The target is a glyoxalase from Bacillales. The site, made mostly of loops, combines a hydrophobic patch, exposed lysines and a stretch of backbone available for hydrogen bonding. The binder is a 125-residue nanobody. All structures and binding effects described here, however plausible, are computed rather than measured.

Target sequence: MDNYIGLNHVQVSGPKGKDKIAIEFYEGVLGFKQIAKPESLKARGGAWFEIGNNQQLHYGVEDEFTAAKKAHPAFEVKSLETLKNILKNKNYDYKIDDLLPHADRIFVNDPFGNRLEFMELK

Starting nanobody: EVQLVESGGGLVQAGGSLRLFCAASGFTFSDYHMAWLRQAPGKRREWVAYIDSDGFKLYADSVRDRFTISRDNAKNTVSLQMNSLKPEDTAIYFCAAGNKWLLFRRDVEKKFDHWGQGTQVTVSS

Predicted starting complex, target first:
């Protein structure tokens, strides 16, 4: 534990040509703030976002993209109720999971089928 | 007049295969996202396969390694190859078209712009 500081970012991916759909979801629905990519990486497409605590989400482009079945990032939130209300108002689905004794959590799919977990510690 | 006409349904034994077809007319097919949905007796209609106008494909978890959606923009057709069929796949299968990205929205099964009348698939055990 002494050598590691923490996570710098997590990455999700999606299909070519869908950056606007990704930005509408990650910034427009989830409220992550888009940040500039380094100039050397702009030609790759995709988008980078702040998610708090000096951590970022990177949306990347893959040819022939297929979402993972189980692999996913998990995000801590201050209020799952606030997030649920945002998702309801934007007409997005989520799945409640109550199997963890120390946290409430929901699962959300992004537009491309990436699984996302959001949790509030008890 | 917009039409979506499904075909290829029928009776098949578990473990078997079927291929469904949907013929589209009356709209600019290449601009539309296409989907297959199904409705089992006593259940809500659910999305099973999606192919956007650019060919990006998504599947419901229950079918994602067994079903393959494809489209032919020259012939205005969408197909669904269904392999390793199970009794749980028994349903009326509907072809649907929409020009907006609708997946993972609430009530998506009600939000497509155009619908076929459905074709019955029955999988016997």
């Amino acid at each position: 534990m002494d050598n590691y500081i923490g996570l710098n970012h997590v990455q999700v991916s999606g299909p070519k040509g869908k950056d606007k759909i990704a930005i509408e979801f990650y910034e427009g629905v989830l409220g992550f703030k888009q940040i500039a990519k380094p100039e050397s990486l702009k030609a790759r497409g995709g988008a980078w976002f702040e998610i708090g605590n000096n951590q970022q989400l990177h949306y990347g482009v893959e040819d022939e993209f297929t979402a993972a079945k189980k692999a996913h990032p998990a995000f801590e939130v201050k209020s799952l109720e606030t997030l649920k209300n945002i998702l309801k108002n934007k007409n997005y689905d989520y799945k409640i999971d109550d199997l963890l004794p120390h946290a409430d959590r929901i699962f959300v799919n992004d537009p491309f089928g990436n699984r996302l977990e959001f949790m509030e510690l008890k | 007049e917009v039409q979506l006409v499904e075909s290829g349904g029928g009776l098949v034994q578990a473990g078997g295969s079927l291929r469904l077809f949907c013929a589209a007319s009356g709209f600019t097919f290449s601009d539309y996202h296409m989907a297959w949905l199904r409705q089992a007796p006593g259940k809500r209609r659910e999305w099973v396969a999606y192919i956007d106008s650019d060919g990006f494909k998504l599947y419901a978890d229950s079918v994602r390694d067994r079903f393959t959606i494809s489209r032919d923009n020259a012939k205005n057709t969408v197909s669904l190859q269904m392999n390793s069929l199970k009794p749980e796949d028994t349903a009326i299968y509907f072809c649907a078209a929409g020009n907006k990205w609708l997946l993972f929205r609430r009530d998506v099964e009600k939000k497509f712009d155009h619908w076929g009348q459905g074709t019955q698939v029955t999988v016997s055990s």

Numbering is sequential along each chain and follows no antibody scheme. In the starting model, the binder's CDR2 meets target Lys18 and the patch around target Phe112, while CDR3 reaches target Pro111 and the segment from Lys90 to Asp93. Framework residues Arg64 and Asp65 of the binder engage target Ala67 and Lys69. Each round introduces mutations into the reference, the best nanobody so far, which is initially the starting design.

## Round 1

The mutations are p.Trp101Ile + p.Lys111Leu, both in CDR3. Trp101 rests against target Lys18, Ile21, Pro111 and Phe112 and hydrogen-bonds to the Pro111 backbone; Lys111 only grazes target Asn91.

Carrying this pair, the binder is predicted to bind like the reference, which is retained. Neither new residue holds a steady contact, but binder Arg105 and Asp107 gain contacts with target Asn91, possibly offsetting the loss of the indole.

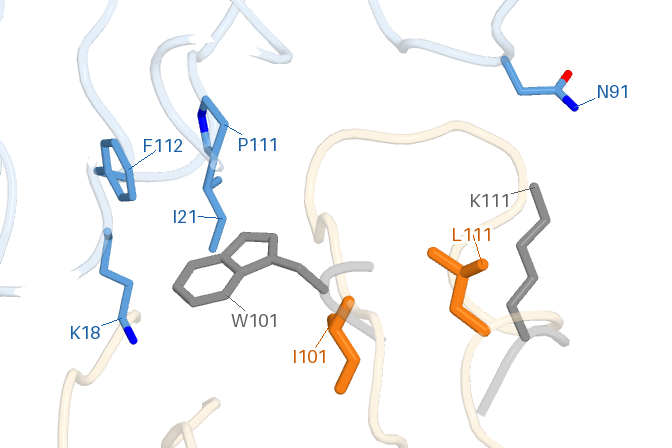
View of p.Trp101Ile + p.Lys111Leu, with old side chains in gray, new ones in orange, and target Lys18, Ile21, Asn91, Pro111 and Phe112 in blue. Throughout, dashed lines are the polar contacts of just the one model drawn; the description keeps to bonds found in a majority of the models.

## Round 2

This round tests p.Asp54Leu + p.Phe56Met + p.Arg106Lys. In CDR2, Asp54 forms a salt bridge with target Lys18, and Phe56 lies against target Pro15, Phe65 and Phe112. In CDR3, Arg106 runs along target Asn91 to Asp93, sharing a backbone hydrogen bond with Asn91.

According to the structural model, the combination greatly decreases binding. No reliable binding geometry emerges. Losing a charge pair and an aromatic ring together is a plausible cause.

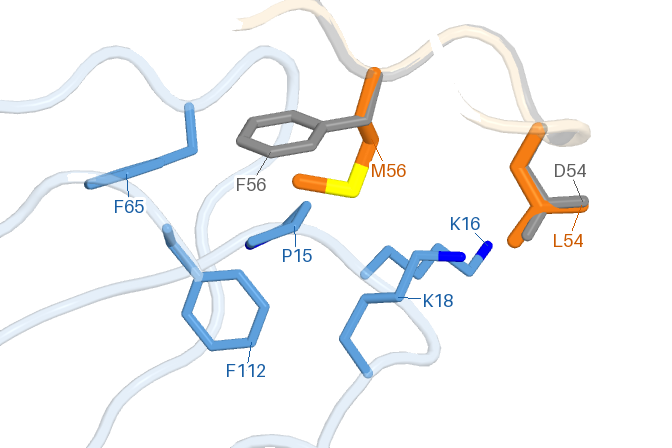
The mutations p.Asp54Leu + p.Phe56Met, overlaid on the reference pose near target Pro15, Lys18, Phe65 and Phe112.

## Round 3

CDR3 receives p.Trp101Val + p.Phe104Tyr. Trp101 covers the patch around target Pro111, while Phe104 contacts target Asn109, Pro111 and Gly113 and pairs its backbone with that of target Asp93.

The variant is predicted to be a better binder and becomes the reference. Tyr104 preserves the phenylalanine's contacts, Val101 has no stable partner, and binder Asp107 gains packing against target Asn91. These differences do not clearly explain the gain, and neither mutation can be credited alone.

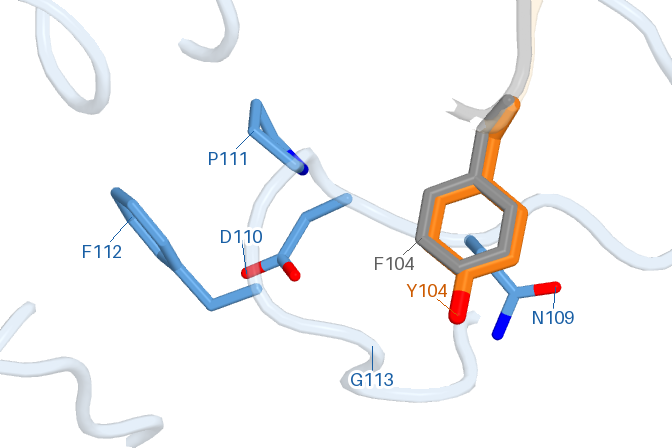
The mutation p.Phe104Tyr beside target Asn109, Pro111 and Gly113.

## Round 4

The mutations p.Arg105Asp + p.Arg106Met + p.Asp107Ser replace adjacent CDR3 residues that all touch target Asn91. Arg105 also contacts target Tyr92 and hydrogen-bonds to the backbone of target Lys90.

Given these changes, the variant is expected to fall far short of the reference in binding. Its placement is uncertain. An aspartate side chain cannot donate hydrogen bonds as arginine does, which may contribute.

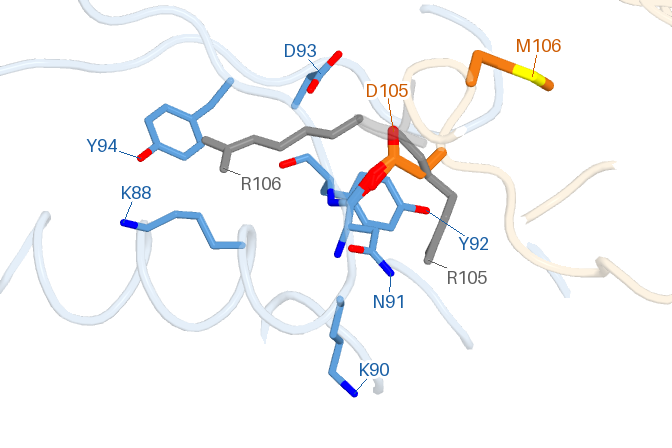
The mutations p.Arg105Asp + p.Arg106Met with target Lys90, Asn91, Tyr92 and Asp93.

## Round 5

Next is p.Asp52Pro + p.Phe56Leu + p.Arg105Asn. Asp52 in CDR2 forms a salt bridge with target Lys18, Phe56 sits against target Pro15, Phe65 and Phe112, and Arg105 reaches the backbone of target Lys90.

Carrying these mutations, the binder is predicted to bind far worse than the reference. The model cannot place it confidently. Proline removes a charge and may distort CDR2, while the other replacements may be too short to reach their partners.

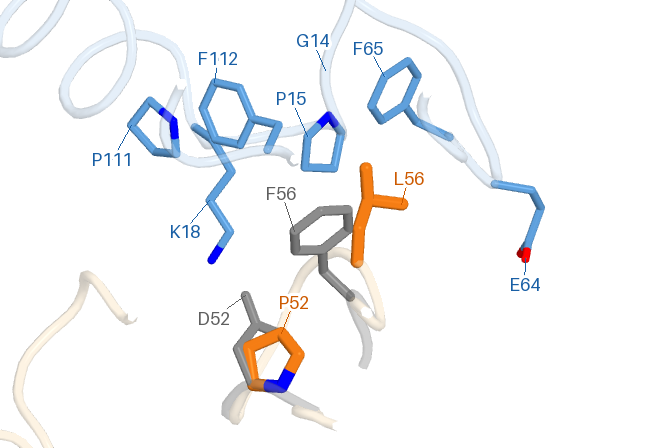
The mutations p.Asp52Pro + p.Phe56Leu, overlaid on the reference pose near target Pro15, Lys18, Phe65 and Phe112.

## Round 6

Here p.Lys111Leu is tested alone. In the reference, this CDR3 lysine has no persistent contact with the target.

According to the structural model, the mutation increases binding, and it is carried forward. Leu111 makes no steady contact either, so the interface offers no explanation. An effect on loop conformation is possible, although the same mutation brings no net gain alongside Ile101 in round 1.

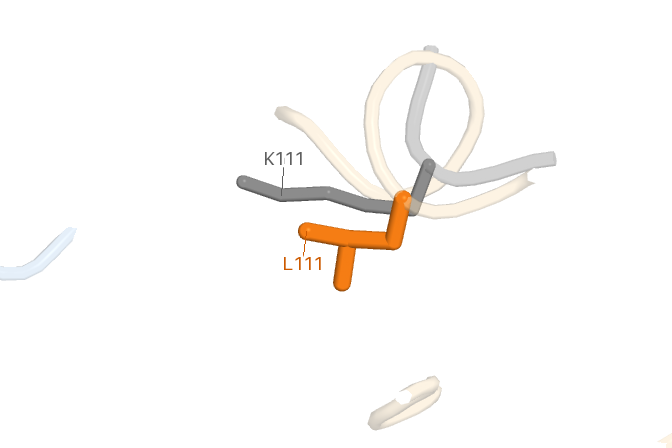
The mutation p.Lys111Leu, with no target residue near enough to be drawn.

## Round 7

The variant carries p.Phe56Val + p.Arg105Gln + p.Asp107Ser. Phe56 occupies the patch around target Phe112, Arg105 lies along target Lys90 to Tyr92, and Asp107 hydrogen-bonds to target Asn91.

The prediction is a much worse binder, with no dependable pose. Smaller side chains may loosen both CDR2 and CDR3, but their effects cannot be separated.

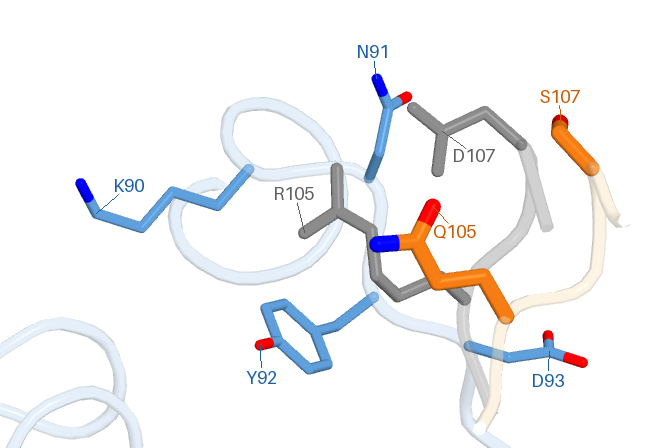
The mutations p.Arg105Gln + p.Asp107Ser, superimposed on the reference pose beside target Lys90 to Asp93.

## Round 8

The mutations are p.Phe56Tyr + p.Arg106Ser. Phe56 contacts target Pro15, Phe65 and Phe112, and Arg106 lies against target Asn91, Tyr92 and Asp93.

Given this pair, binding is expected to fall well below that of the reference. Tyr56 keeps the ring contacts and adds a hydrogen bond to the backbone of target Phe112. Ser106 gains hydrogen bonds to target Asn91 and Asp93 but loses the arginine's packing. The new bonds may not repay that loss or the cost of burying a hydroxyl.

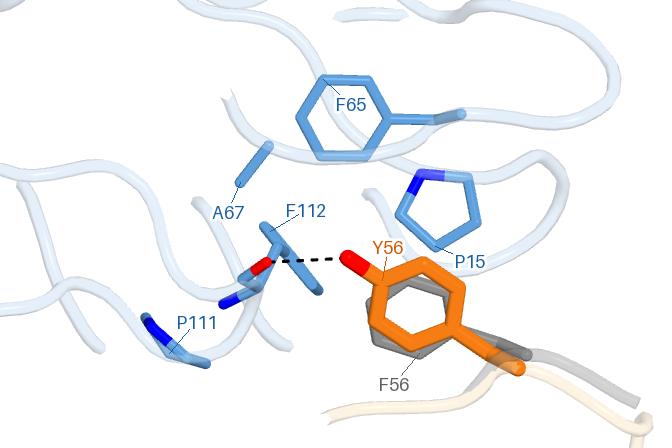
The mutation p.Phe56Tyr among target Pro15, Phe65 and Phe112.

## Round 9

CDR3 receives p.Lys100Gly + p.Tyr104Phe. Lys100 has no stable target partner; Tyr104 contacts target Asn109 and Gly113 and the backbone of target Asp93.

The variant is predicted to be a worse binder. Gly100 holds no steady contact, and Phe104 keeps the tyrosine's partners while adding target Asp110. Binder Val101 and Leu102 gain packing against target Ile21 and Pro111, respectively, whereas binder Arg106 loses it against target Asp93. The contacts do not readily explain the decline.

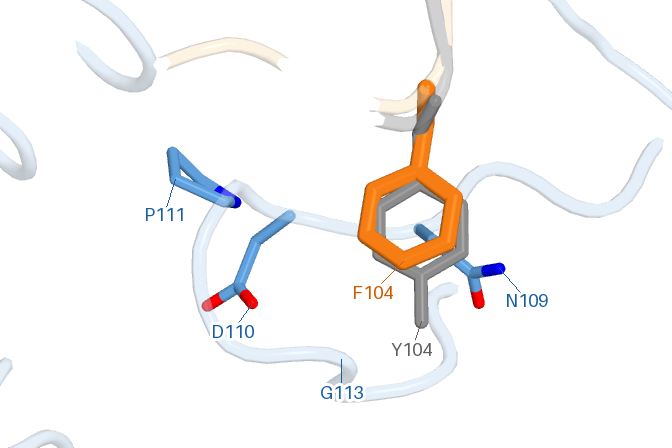
The mutation p.Tyr104Phe with target Asn109, Asp110, Pro111 and Gly113.

## Round 10

The single mutation p.Asp54Thr replaces one of the CDR2 aspartates paired with target Lys18.

According to the structural model, it sharply decreases binding. Thr54 only brushes that lysine, and binder Phe56 loses contact with target Phe65. A neutral hydroxyl apparently cannot replace the carboxylate, whose salt bridge may also help position CDR2.

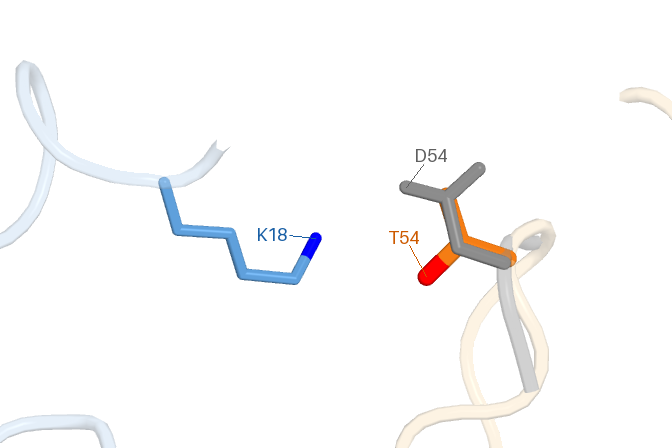
The mutation p.Asp54Thr beside target Lys18.

## Round 11

The mutation p.Asp52Gly replaces the other aspartate paired with target Lys18.

Carrying it, the binder is predicted to bind far worse than the reference, and its position on the target is unresolved. The lost salt bridge is a likely cause, though glycine may also make CDR2 more flexible.

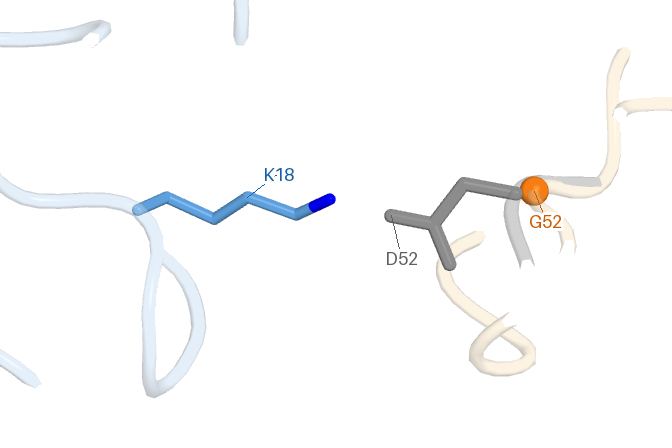
The mutation p.Asp52Gly beside target Lys18.

## Round 12

This round combines p.Leu58Glu + p.Arg106Trp. Leu58 in CDR2 rests on target Phe112, and Arg106 follows target Asn91 to Asp93.

Given both mutations, the variant is expected to bind much more weakly than the reference. No trustworthy pose results. A carboxylate may suit the hydrophobic patch poorly, and a rigid indole may not fit where the flexible arginine lies.

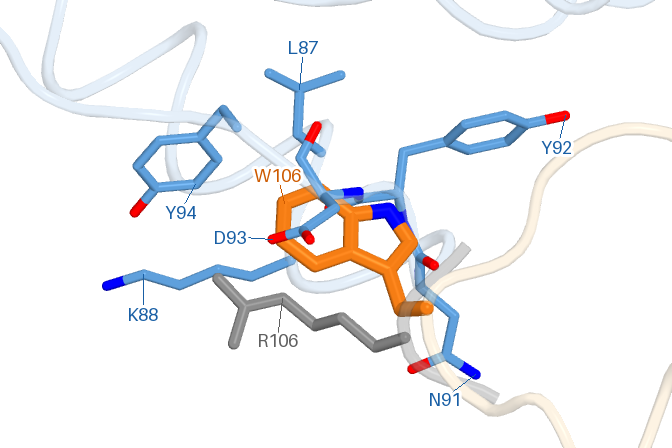
The mutation p.Arg106Trp, overlaid on the reference pose near target Asn91, Tyr92 and Asp93.

## Round 13

The mutations are p.Leu58Arg + p.Val101Trp + p.Tyr104Phe. Leu58 touches target Phe112, Val101 has no steady partner, and Tyr104 meets target Asp93, Asn109 and Gly113.

The model rates this a much worse binder. Arg58 hydrogen-bonds to the backbones of target Asp110 and Pro111, and Trp101 contacts target Ile21, Pro111 and Phe112. However, Phe104 loses the backbone bond to target Asp93 and only skims the surface, while binder Phe56 and Arg106 lose some packing. The two larger residues may crowd the patch and displace their neighbors.

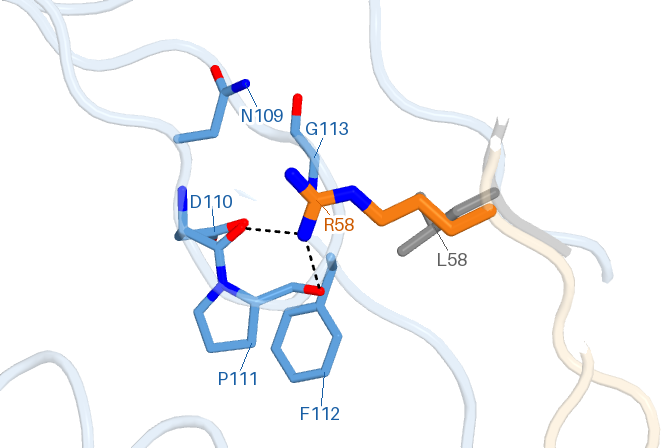
The mutation p.Leu58Arg alongside target Asn109 to Gly113.

## Round 14

CDR2 receives p.Asp52Tyr + p.Leu58Phe. Asp52 pairs with target Lys18, and Leu58 contacts target Phe112.

According to the structural model, the pair strongly decreases binding and leaves the complex poorly defined. Loss of the Asp52 charge could suffice, as round 11 suggests, so the effect of Phe58 remains unknown.

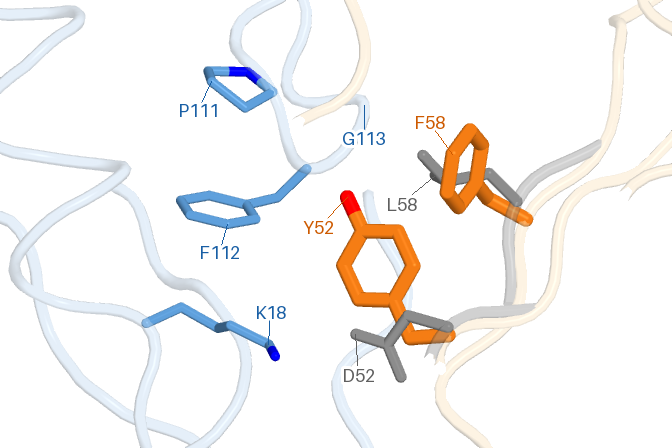
The mutations p.Asp52Tyr + p.Leu58Phe, superimposed on the reference pose near target Lys18, Pro111 and Phe112.

## Round 15

The variant carries p.Leu58Thr + p.Arg105Leu + p.Arg106Ser. Leu58 lies on target Phe112, while the two arginines span target Lys90 to Asp93.

With these mutations, the binder is predicted to bind far worse than the reference, and it cannot be placed reliably. Reduced hydrophobic contact in CDR2 and loss of the long arginine side chains may both contribute.

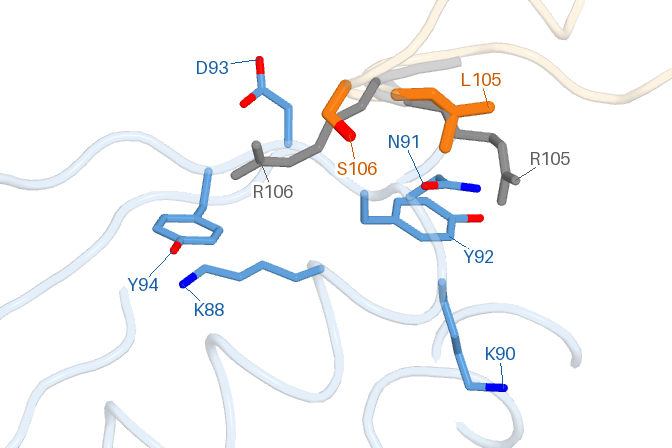
The mutations p.Arg105Leu + p.Arg106Ser with target Lys90 to Tyr94.

## Round 16

The mutations are p.Phe56Met + p.Arg105Gln + p.Arg106Ser. Phe56 contacts target Pro15, Phe65 and Phe112, and the arginines hydrogen-bond to the backbones of target Lys90 and Asn91.

Given this set, the variant is expected to fall far short of the reference in binding. Its contacts cannot be assigned with confidence. As in round 7, weakening both loops at once is a plausible reason.

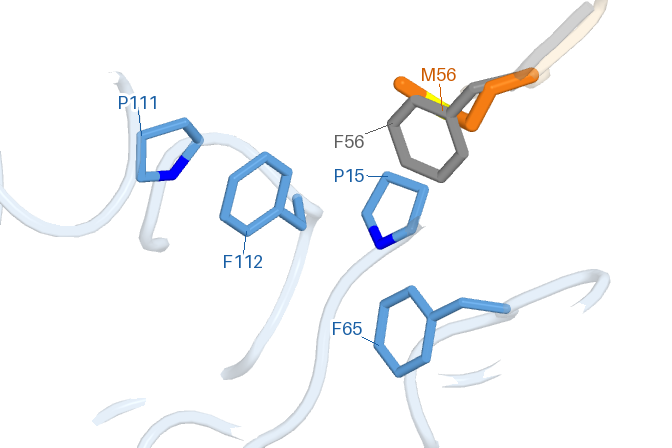
The mutation p.Phe56Met, overlaid on the reference pose near target Pro15, Phe65 and Phe112.

## Round 17

CDR3 receives p.Lys100Gly + p.Leu102Tyr + p.Tyr104Phe. Lys100 has no stable partner, Leu102 only grazes target Ile21, Tyr92 and Pro111, and Tyr104 meets target Asp93, Asn109 and Gly113.

The variant is predicted to be a far better binder and becomes the reference. Tyr102 settles against target Phe25, Tyr92, Asp110 and Pro111 and hydrogen-bonds to the backbone of target Asn109. Contacts at binder positions 100 and 104 are unchanged, while the backbones of binder Arg105 and Arg106 gain hydrogen bonds to target Asp93.

This variant differs from that of round 9 only by p.Leu102Tyr, so the tyrosine accounts for the gain in this background. Its ring probably fills space that leucine leaves open, with the hydroxyl finding a polar partner.

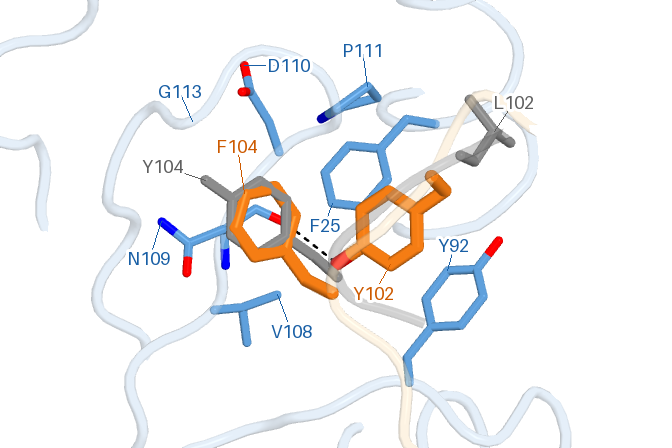
The mutations p.Leu102Tyr + p.Tyr104Phe among target Phe25, Tyr92, Asn109, Asp110 and Pro111.

## Resulting design and target preferences

The best design is that of round 17: EVQLVESGGGLVQAGGSLRLFCAASGFTFSDYHMAWLRQAPGKRREWVAYIDSDGFKLYADSVRDRFTISRDNAKNTVSLQMNSLKPEDTAIYFCAAGNGVYLFRRDVEKLFDHWGQGTQVTVSS

It differs from the start by p.Lys100Gly + p.Trp101Val + p.Leu102Tyr + p.Lys111Leu, position 104 having returned to phenylalanine. Its interface is modelled with confidence, and its predicted binding is far better than that of the starting nanobody.

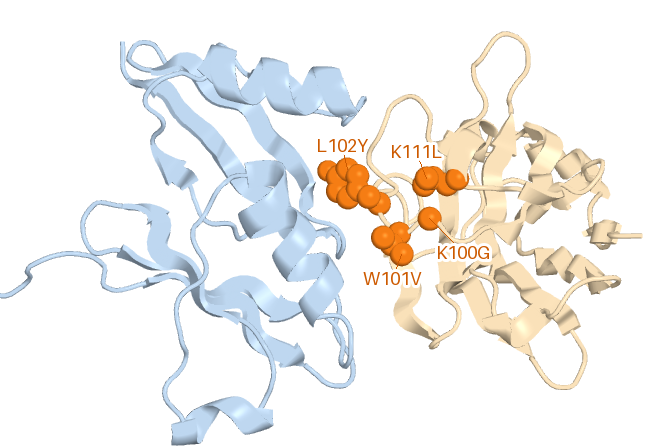
The whole complex, with the target in pale blue, the binder in pale orange and side chains that differ from the start as orange spheres.

The predictions favor carboxylates at binder positions 52 and 54, facing target Lys18, and a tyrosine at binder position 102 that combines aromatic packing with a hydrogen bond to the target backbone. These preferences rest on comparisons that isolate one residue. Support is less direct for the binder's aromatic Phe56 and aliphatic Leu58 against target Phe112, and for its long Arg105 and Arg106 and polar Asp107 around target Asn91, because these change only in combinations.

Binder position 104 accommodates phenylalanine or tyrosine, depending on its neighbors. A small hydrophobic residue suffices at 101, and leucine is favored over lysine at 111 despite making no steady contact. The framework contacts of binder Arg64 and Asp65 persist but are untested.

The predictions argue against neutralizing either CDR2 aspartate, and against combinations that put a charge at binder position 58 or replace Phe56, Arg105 or Arg106. Added hydrogen bonds alone do not ensure better predicted binding; the models favor them where the salt bridges and most of the surrounding packing are preserved.